# Fitting a minibinder to a Brevundimonas nucleotidyl transferase domain

The surface our binder covered ran along a helix of the target, greasy at one end and acidic at the other, then crossed neighbouring strands to a patch of mixed charge. It belonged to a polymerase nucleotidyl transferase domain-containing protein from Brevundimonas. Every structure and outcome here came from computation, and none was tested at the bench.

The target's sequence: MDRPQTLLDQALAAVREERPTARALGVELIGIVGSVARGEARADSDVDIVYDVVGRPTLFDLGAIVVELEDRLGRPVDLIGREAMKPDRWAYMGRDLVVA

The 85-residue minibinder we started from: MTERQRRGIERLDAYLQGVLARLENDEGDVDAEKRRARRVAEETFRALTANSDDEDFKRGFKAMDRFLMKEFERIKEDRRRRAAQ

Here is the predicted structure of the unmutated complex.
């Protein structure tokens, strides 16, 4: 008997499915951090997804990627830029990273 | 998306990326820049949608606005965290 997918499983799948579209916009989706990655998500938790810039995405492009991920997951998504993040914040946040 | 919309988005993006870059470099007040950026974005949205029924463009623009607001909040929290260290 297959067990139900976790929210983390669903988030990883959504990232993998969105990756080609995001890459075409110059965005490399990396993985999941935060409460979902730690298995501590509540019913109202955002899904925190980390990305790198590999081209020249506009903020409009980034917003579009958020919409697609939210549509796939049925809940809010927070798209977090690794390269713009201060080193101290990444040292804290990145400890939980689950690479998709 | 029309060429006019594309150019308008590109101009707005250049301004907003500049704002975020300065704030990331600890230049300026986050709340003041956020208020100004929202006004500029609202004016741009109105100008680019005045004669349009393109719902995909409107949805995309609103998503950009949400992303931008989260970026402002993240910068504010980063400053708060560093001040507490």
């Amino acid at each position: 008997m297959d067990r139900p997918q976790t929210l983390l499983d669903q988030a990883l799948a959504a990232v993998r499915e969105e990756r080609p579209t995001a890459r075409a916009l110059g965005v490399e989706l990396i993985g999941i951090v935060g409460s979902v990655a730690r298995g501590e998500a509540r019913a109202d938790s955002d899904v925190d997804i980390v990305y790198d810039v590999v081209g020249r995405p506009t903020l409009f492009d980034l917003g579009a990627i958020v919409v697609e991920l939210e549509d796939r997951l049925g809940r809010p998504v927070d798209l977090i830029g690794r390269e713009a993040m201060k080193p101290d914040r990444w040292a804290y946040m990145g400890r939980d990273l689950v690479v998709a | 998306m029309t060429e006019r919309q594309r150019r308008g988005i590109e101009r707005l993006d250049a301004y907003l990326q500049g704002v975020l870059a300065r704030l990331e470099n600890d230049e300026g007040d986050v709340d003041a820049e956020k208020r100004r950026a929202r006004r500029v974005a609202e004016e741009t949205f109105r100008a680019l949608t005045a004669n349009s029924d393109d719902e995909d463009f409107k949805r995309g623009f609103k998503a950009m606005d949400r992303f931008l607001m989260k970026e402002f909040e993240r910068i504010k929290e980063d400053r708060r965290r560093r001040a507490a260290q």

The binder met this surface with its first and third helices. In each round, a script made one mutation in the best design so far, which I'll call the reference.

## Round 1: Gln17Ile

The Gln17Ile mutation lowered the binder's predicted affinity. In its first helix, Gln17 had only grazed the target's Pro57, Thr58 and Leu59, whereas isoleucine packed against Leu59. That looked like a sensible hydrophobic pairing, so the contacts left the loss unexplained. We kept glutamine.

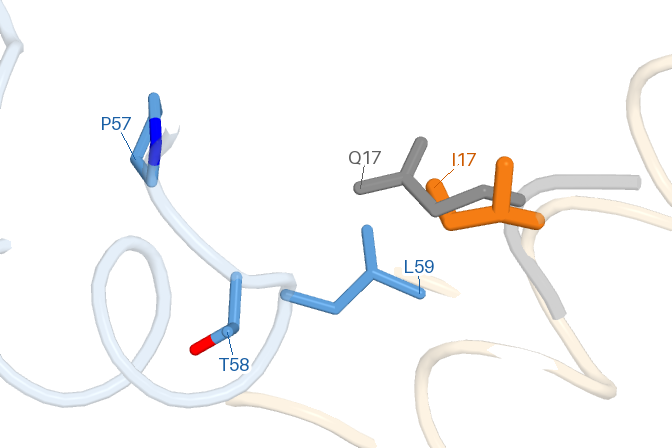
Gln17Ile beside the target's Pro57, Thr58 and Leu59, with the old side chain in gray, the new one in orange and target residues in blue. Here and below, any dashes link polar atoms that lie close in one sampled model; the text follows the consensus of the predictions, so the two can differ.

## Round 2: Asp13Glu

What Asp13Glu did to modelled binding was reduce it. The binder's Asp13, a turn earlier, rested on the target's Thr58 and hydrogen-bonded to the backbone of Leu59. Glutamate did the same and also packed on Leu59. Aspartate is well suited to meeting exposed backbone amides at the start of a helix, and the longer side chain perhaps made that bond less comfortably.

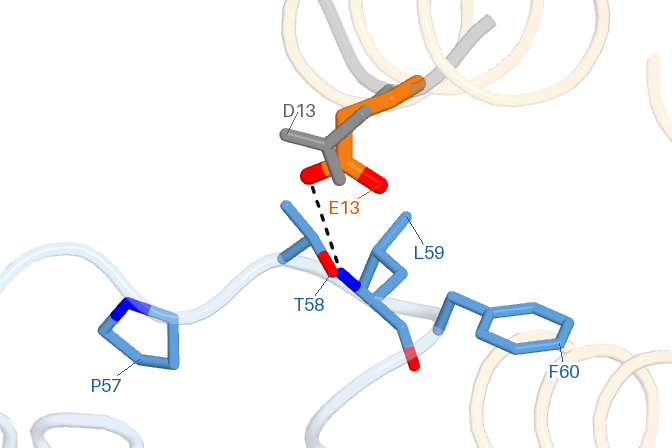
Asp13Glu with the target's Pro57, Thr58, Leu59 and Phe60.

## Round 3: Phe61Arg

With Phe61Arg, the binder was expected to grip more loosely than the reference. Old and new side chains, on the third helix, both just brushed the target's Phe60, and the binder's Phe45 gained a contact with that ring. The contacts gave no clear cause, though a charge may have been unwelcome in such greasy surroundings.

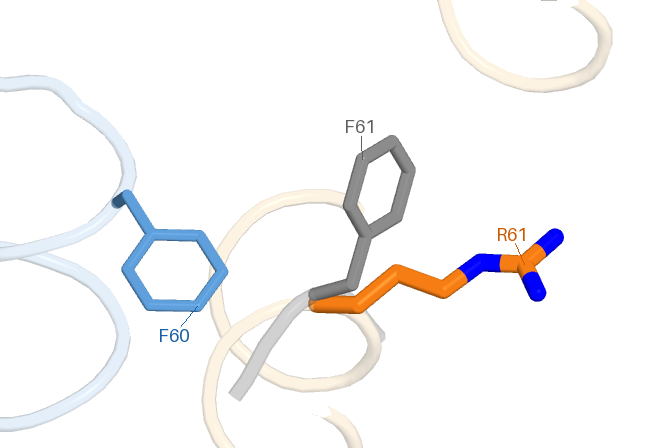
Phe61Arg near the target's Phe60.

## Round 4: Arg66His

Arg66His left the predicted affinity about where it was. Arg66, on the binder's third helix, had formed a salt bridge with the target's Glu70, while histidine found no lasting partner. Apparently that bridge contributed little, as is common for ion pairs open to water. With nothing gained, arginine stayed.

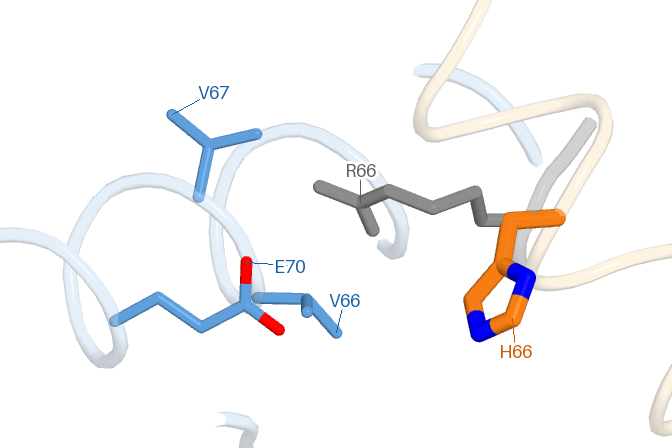
Arg66His with the target's Val66, Val67 and Glu70.

## Round 5: Arg74Asp

The computed effect of Arg74Asp was to weaken binding. Farther along the third helix, the binder's Arg74 had paired with Asp78 on a target strand. Aspartate gave up that salt bridge and scarcely reached the target's Arg89. A short acid was probably a poor substitute for a long, positive side chain here.

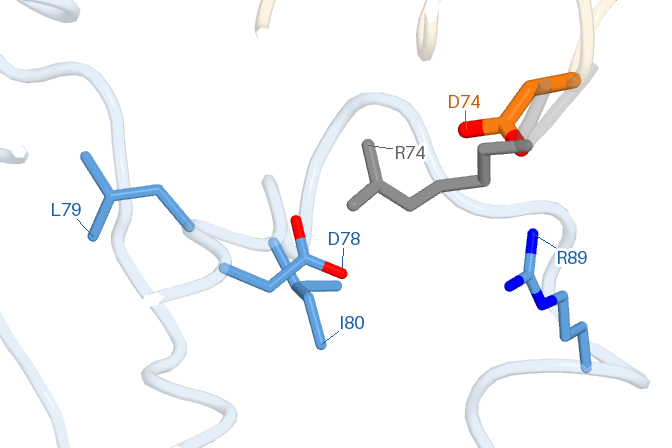
Arg74Asp with the target's Asp78, Leu79, Ile80 and Arg89.

## Round 6: Asp13Phe

Once Asp13Phe was made, the modelled grip was far looser. Where the binder's aspartate had touched the target's Thr58 and bonded to the Leu59 backbone, we now had no reliable placement of the binder to inspect. Phenylalanine is bulky and cannot make that hydrogen bond. Together with the glutamate result, this suggested a site that needed both a bond acceptor and a short reach.

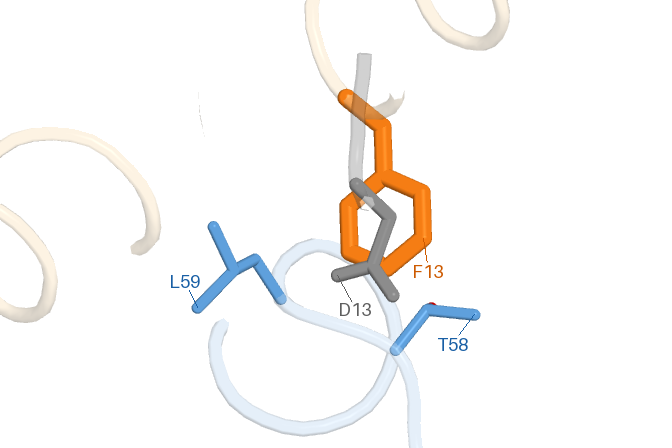
Asp13Phe with the target's Thr58 and Leu59.

## Round 7: Phe67His

The Phe67His mutation raised the predicted affinity. In the middle of the binder's third helix, phenylalanine had packed against the target's Tyr51, Leu59 and Leu62. Histidine kept Leu62, let go of the others and reached Leu79, while the binder's Ala63 picked up the target's Val66. The smaller, more polar ring may have let the helix settle better between the target's helix and strand. This design became the reference.

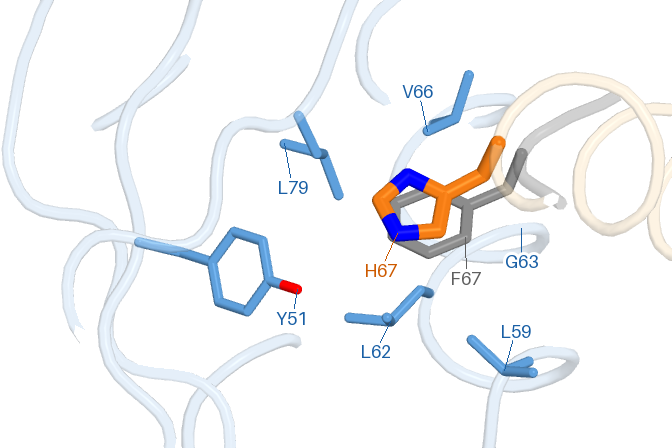
Phe67His among the target's Tyr51, Leu59, Leu62, Gly63, Val66 and Leu79.

## Round 8: Arg59Trp

What Arg59Trp did to predicted binding was cut it sharply. Early in the third helix, the binder's Arg59 had lain across the target's Val67 and formed a salt bridge with Asp71. Tryptophan held on to neither. The binder also lost the packing of Met1 on the target's Phe60 and of Ala63 on Val66, although its Asp26 gained a bridge to the target's Lys86. Arginine's greasy stem and charged tip seemed well matched to a valine beside an acid.

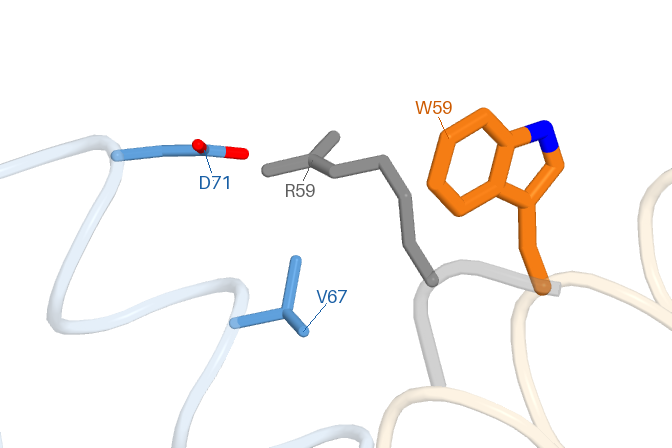
Arg59Trp with the target's Val67 and Asp71.

## Round 9: Asp78Thr

After Asp78Thr, the binder was expected to hold on far more weakly. This was the binder's own Asp78, late in the third helix, which had formed a salt bridge with the target's Arg89. Neutral threonine hardly touched that arginine. The binder's Arg74 regained its bridge to the target's Asp78, but that evidently did not compensate. I read this as a need for negative charge opposite Arg89.

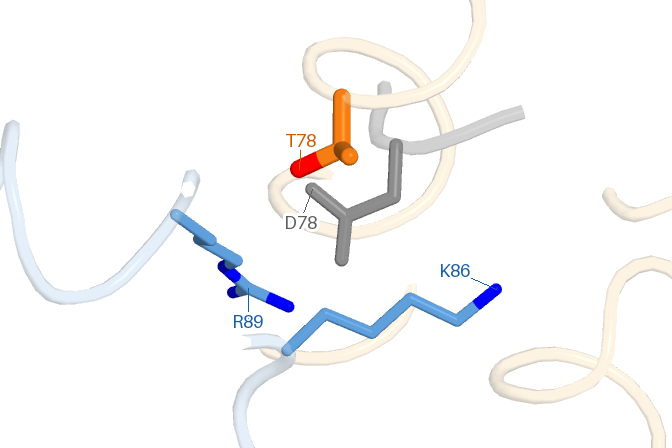
The binder's Asp78Thr with the target's Lys86 and Arg89.

## Round 10: Arg74Glu

Arg74Glu decreased the computed affinity. In the current reference, the binder's Arg74 hydrogen-bonded to the backbone of the target's Ala84 and packed on Arg89. Glutamate made a salt bridge with Arg89, but the binder's Asp78 lost its own, and the binder's Leu20 came off the target's Leu59. The new acid may simply have competed for a partner already taken. Both acids had now fared worse than arginine at this position.

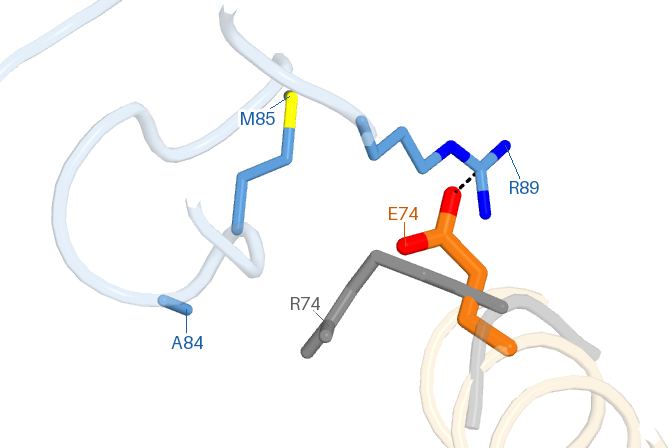
Arg74Glu with the target's Ala84, Met85 and Arg89.

## Round 11: Leu16Tyr

The modelled effect of Leu16Tyr was a large drop in binding. Tyrosine packed on the target's Leu59 from the first helix, just as leucine had. However, the binder's Leu20 lost Leu59, and its His67 lost the target's Leu79. The bigger, hydroxyl-tipped ring probably crowded a snug spot and pushed neighbouring side chains off their partners.

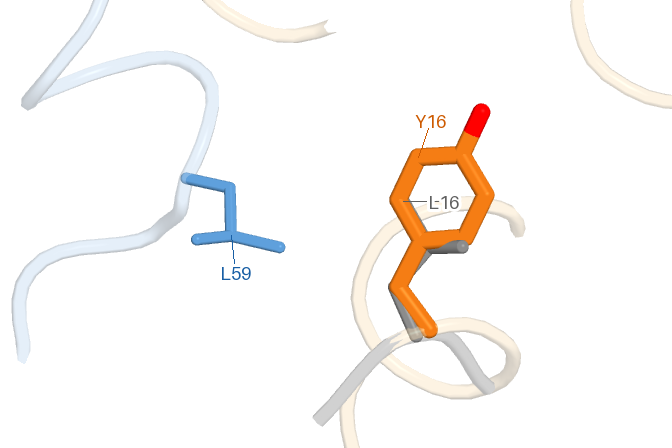
Leu16Tyr against the target's Leu59.

## Round 12: Glu24Arg

With Glu24Arg in place, the binder was predicted to grip more tightly. Near the end of the first helix, Glu24 had shared a backbone hydrogen bond with the target's Lys86. Arginine preserved it and added packing on Ala84. Meanwhile the binder's Arg74 gained a salt bridge with the target's Asp78 and backbone hydrogen bonds involving Leu79 and Arg89. Charge alone would have argued for glutamate near a lysine, so the benefit more likely came from the added packing and the resettled Arg74. We carried this design forward, with His67 and Arg24, as the reference.

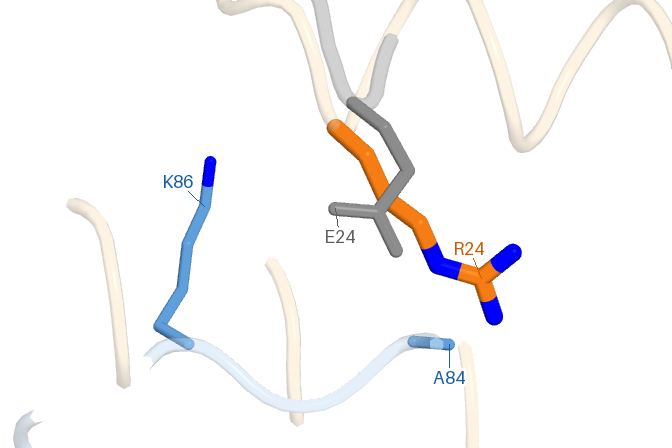
Glu24Arg with the target's Ala84 and Lys86.

## Round 13: Arg82His

Arg82His made no real difference to the predicted affinity. At the tail of the third helix, the binder's Arg82 had sat close to the target's Lys86, positive against positive. Histidine packed on the lysine instead. The repulsion was presumably mild at this edge of the interface, and the reference stood.

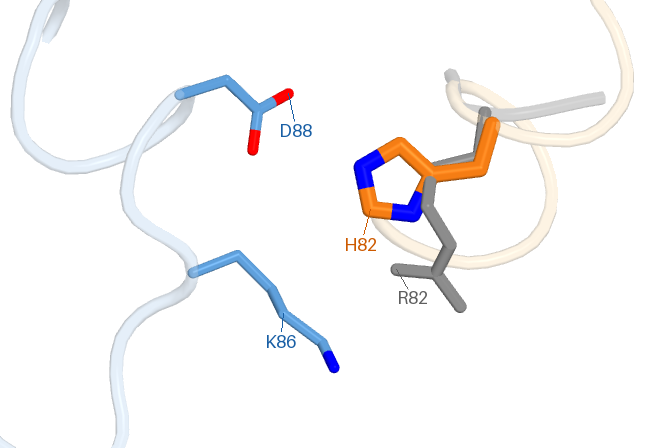
Arg82His with the target's Lys86 and Asp88.

## Round 14: Lys70Arg

What Lys70Arg did to computed binding was essentially nothing. From the third helix, the binder's Lys70 had bridged to Asp46 in a target loop and packed on the target's Asp78. Arginine retained only the packing. Either positive side chain seemed acceptable beside these acids, and we stayed with lysine.

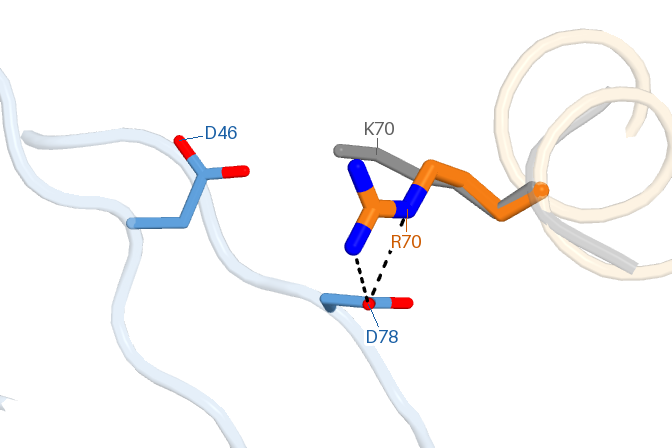
Lys70Arg with the target's Asp46 and Asp78.

## Round 15: Glu77Gln

Once Glu77Gln was made, the expected grip was about as tight as the reference's. The salt bridge from the binder's Glu77, on the third helix, to the target's Arg89 became a hydrogen bond. A neutral partner may have sufficed because the binder's Asp78 still supplied negative charge next door. The mutation was not kept.

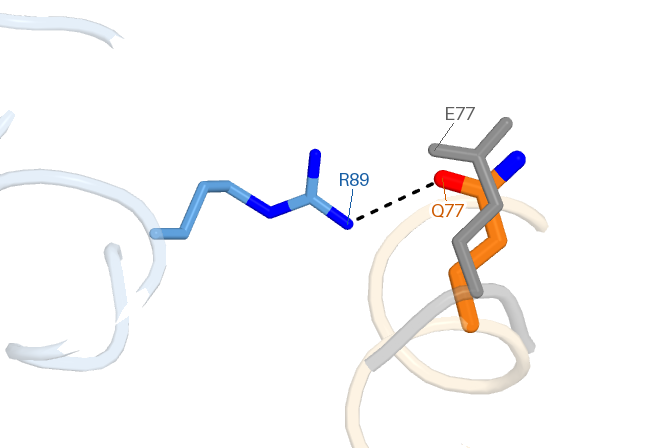
Glu77Gln with the target's Arg89.

## Round 16: Phe57Tyr

The Phe57Tyr mutation reduced the modelled affinity. Near the start of the binder's third helix, either ring packed on the target's Phe60, but with tyrosine the binder's Met1 no longer did. The added hydroxyl may have disturbed the hydrophobic cluster around that target ring.

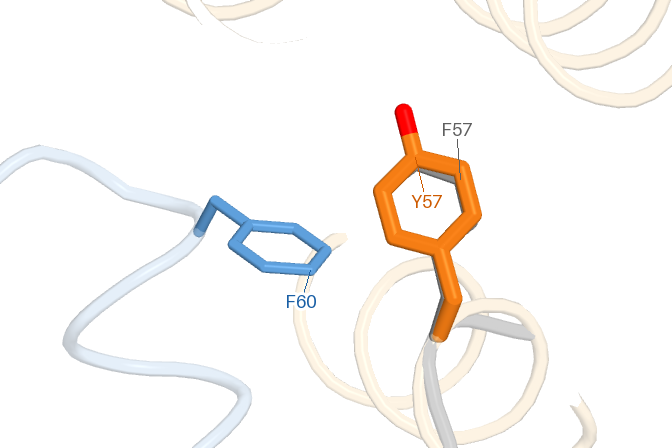
Phe57Tyr against the target's Phe60.

## Round 17: Met64Phe

The predicted effect of Met64Phe was to weaken binding greatly. Both side chains packed on the target's Leu59 and Phe60 from the third helix. Yet the binder's Met1 lost Phe60, its Arg74 lost the backbone hydrogen bond with Arg89, and its Asp78 came away from Lys86. Losses so far apart suggested that a rigid ring shifted the binder where flexible methionine had fitted.

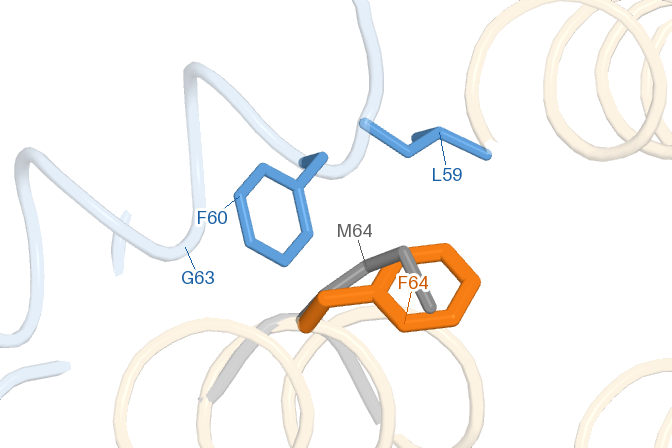
Met64Phe with the target's Leu59, Phe60 and Gly63.

## The design with Phe67His and Glu24Arg

The best design overall carried just these two mutations. It was predicted to bind far better than the starting binder, and its interface was modelled with confidence.

Its sequence: MTERQRRGIERLDAYLQGVLARLRNDEGDVDAEKRRARRVAEETFRALTANSDDEDFKRGFKAMDRHLMKEFERIKEDRRRRAAQ

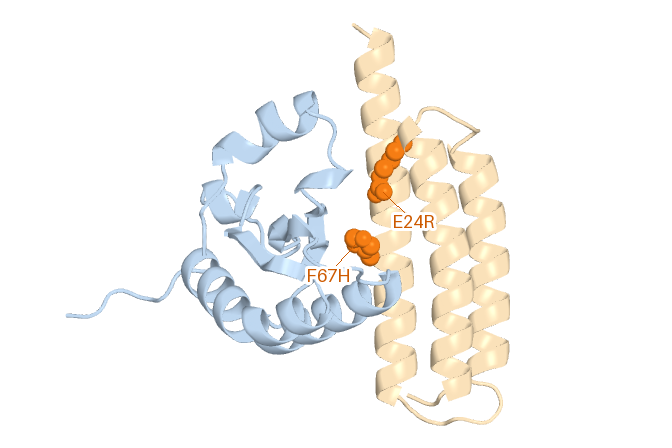
The whole final complex, with the target in pale blue, the binder in pale orange and the side chains changed from the start as orange spheres.

So what did this target want? Around its Leu59 and Phe60, the predictions favored a closely fitted hydrophobic cluster, with leucine at binder position 16, methionine at 64 and phenylalanine at 57 and 61, accompanied by Met1, Ile9 and Leu20. At the rim they favored a short hydrogen-bond acceptor, Asp13, facing the target's backbone, and glutamine over isoleucine at 17. Against the target's Leu62 and Leu79, they preferred histidine to phenylalanine at binder position 67.

On the polar surface, the predictions favored the binder's Arg59 across the target's Val67 and Asp71, its Arg74 by the target's Asp78, its own Asp78 opposite Arg89, and its Arg24 against Ala84. Binder positions 66, 70, 77 and 82 each tolerated the one substitution tried, so not every salt bridge appeared to matter.

The things to avoid, by these predictions, were extra bulk or polarity in the hydrophobic cluster, a larger side chain at 13, an acid at 74, and giving up the charge at binder position 59 or 78.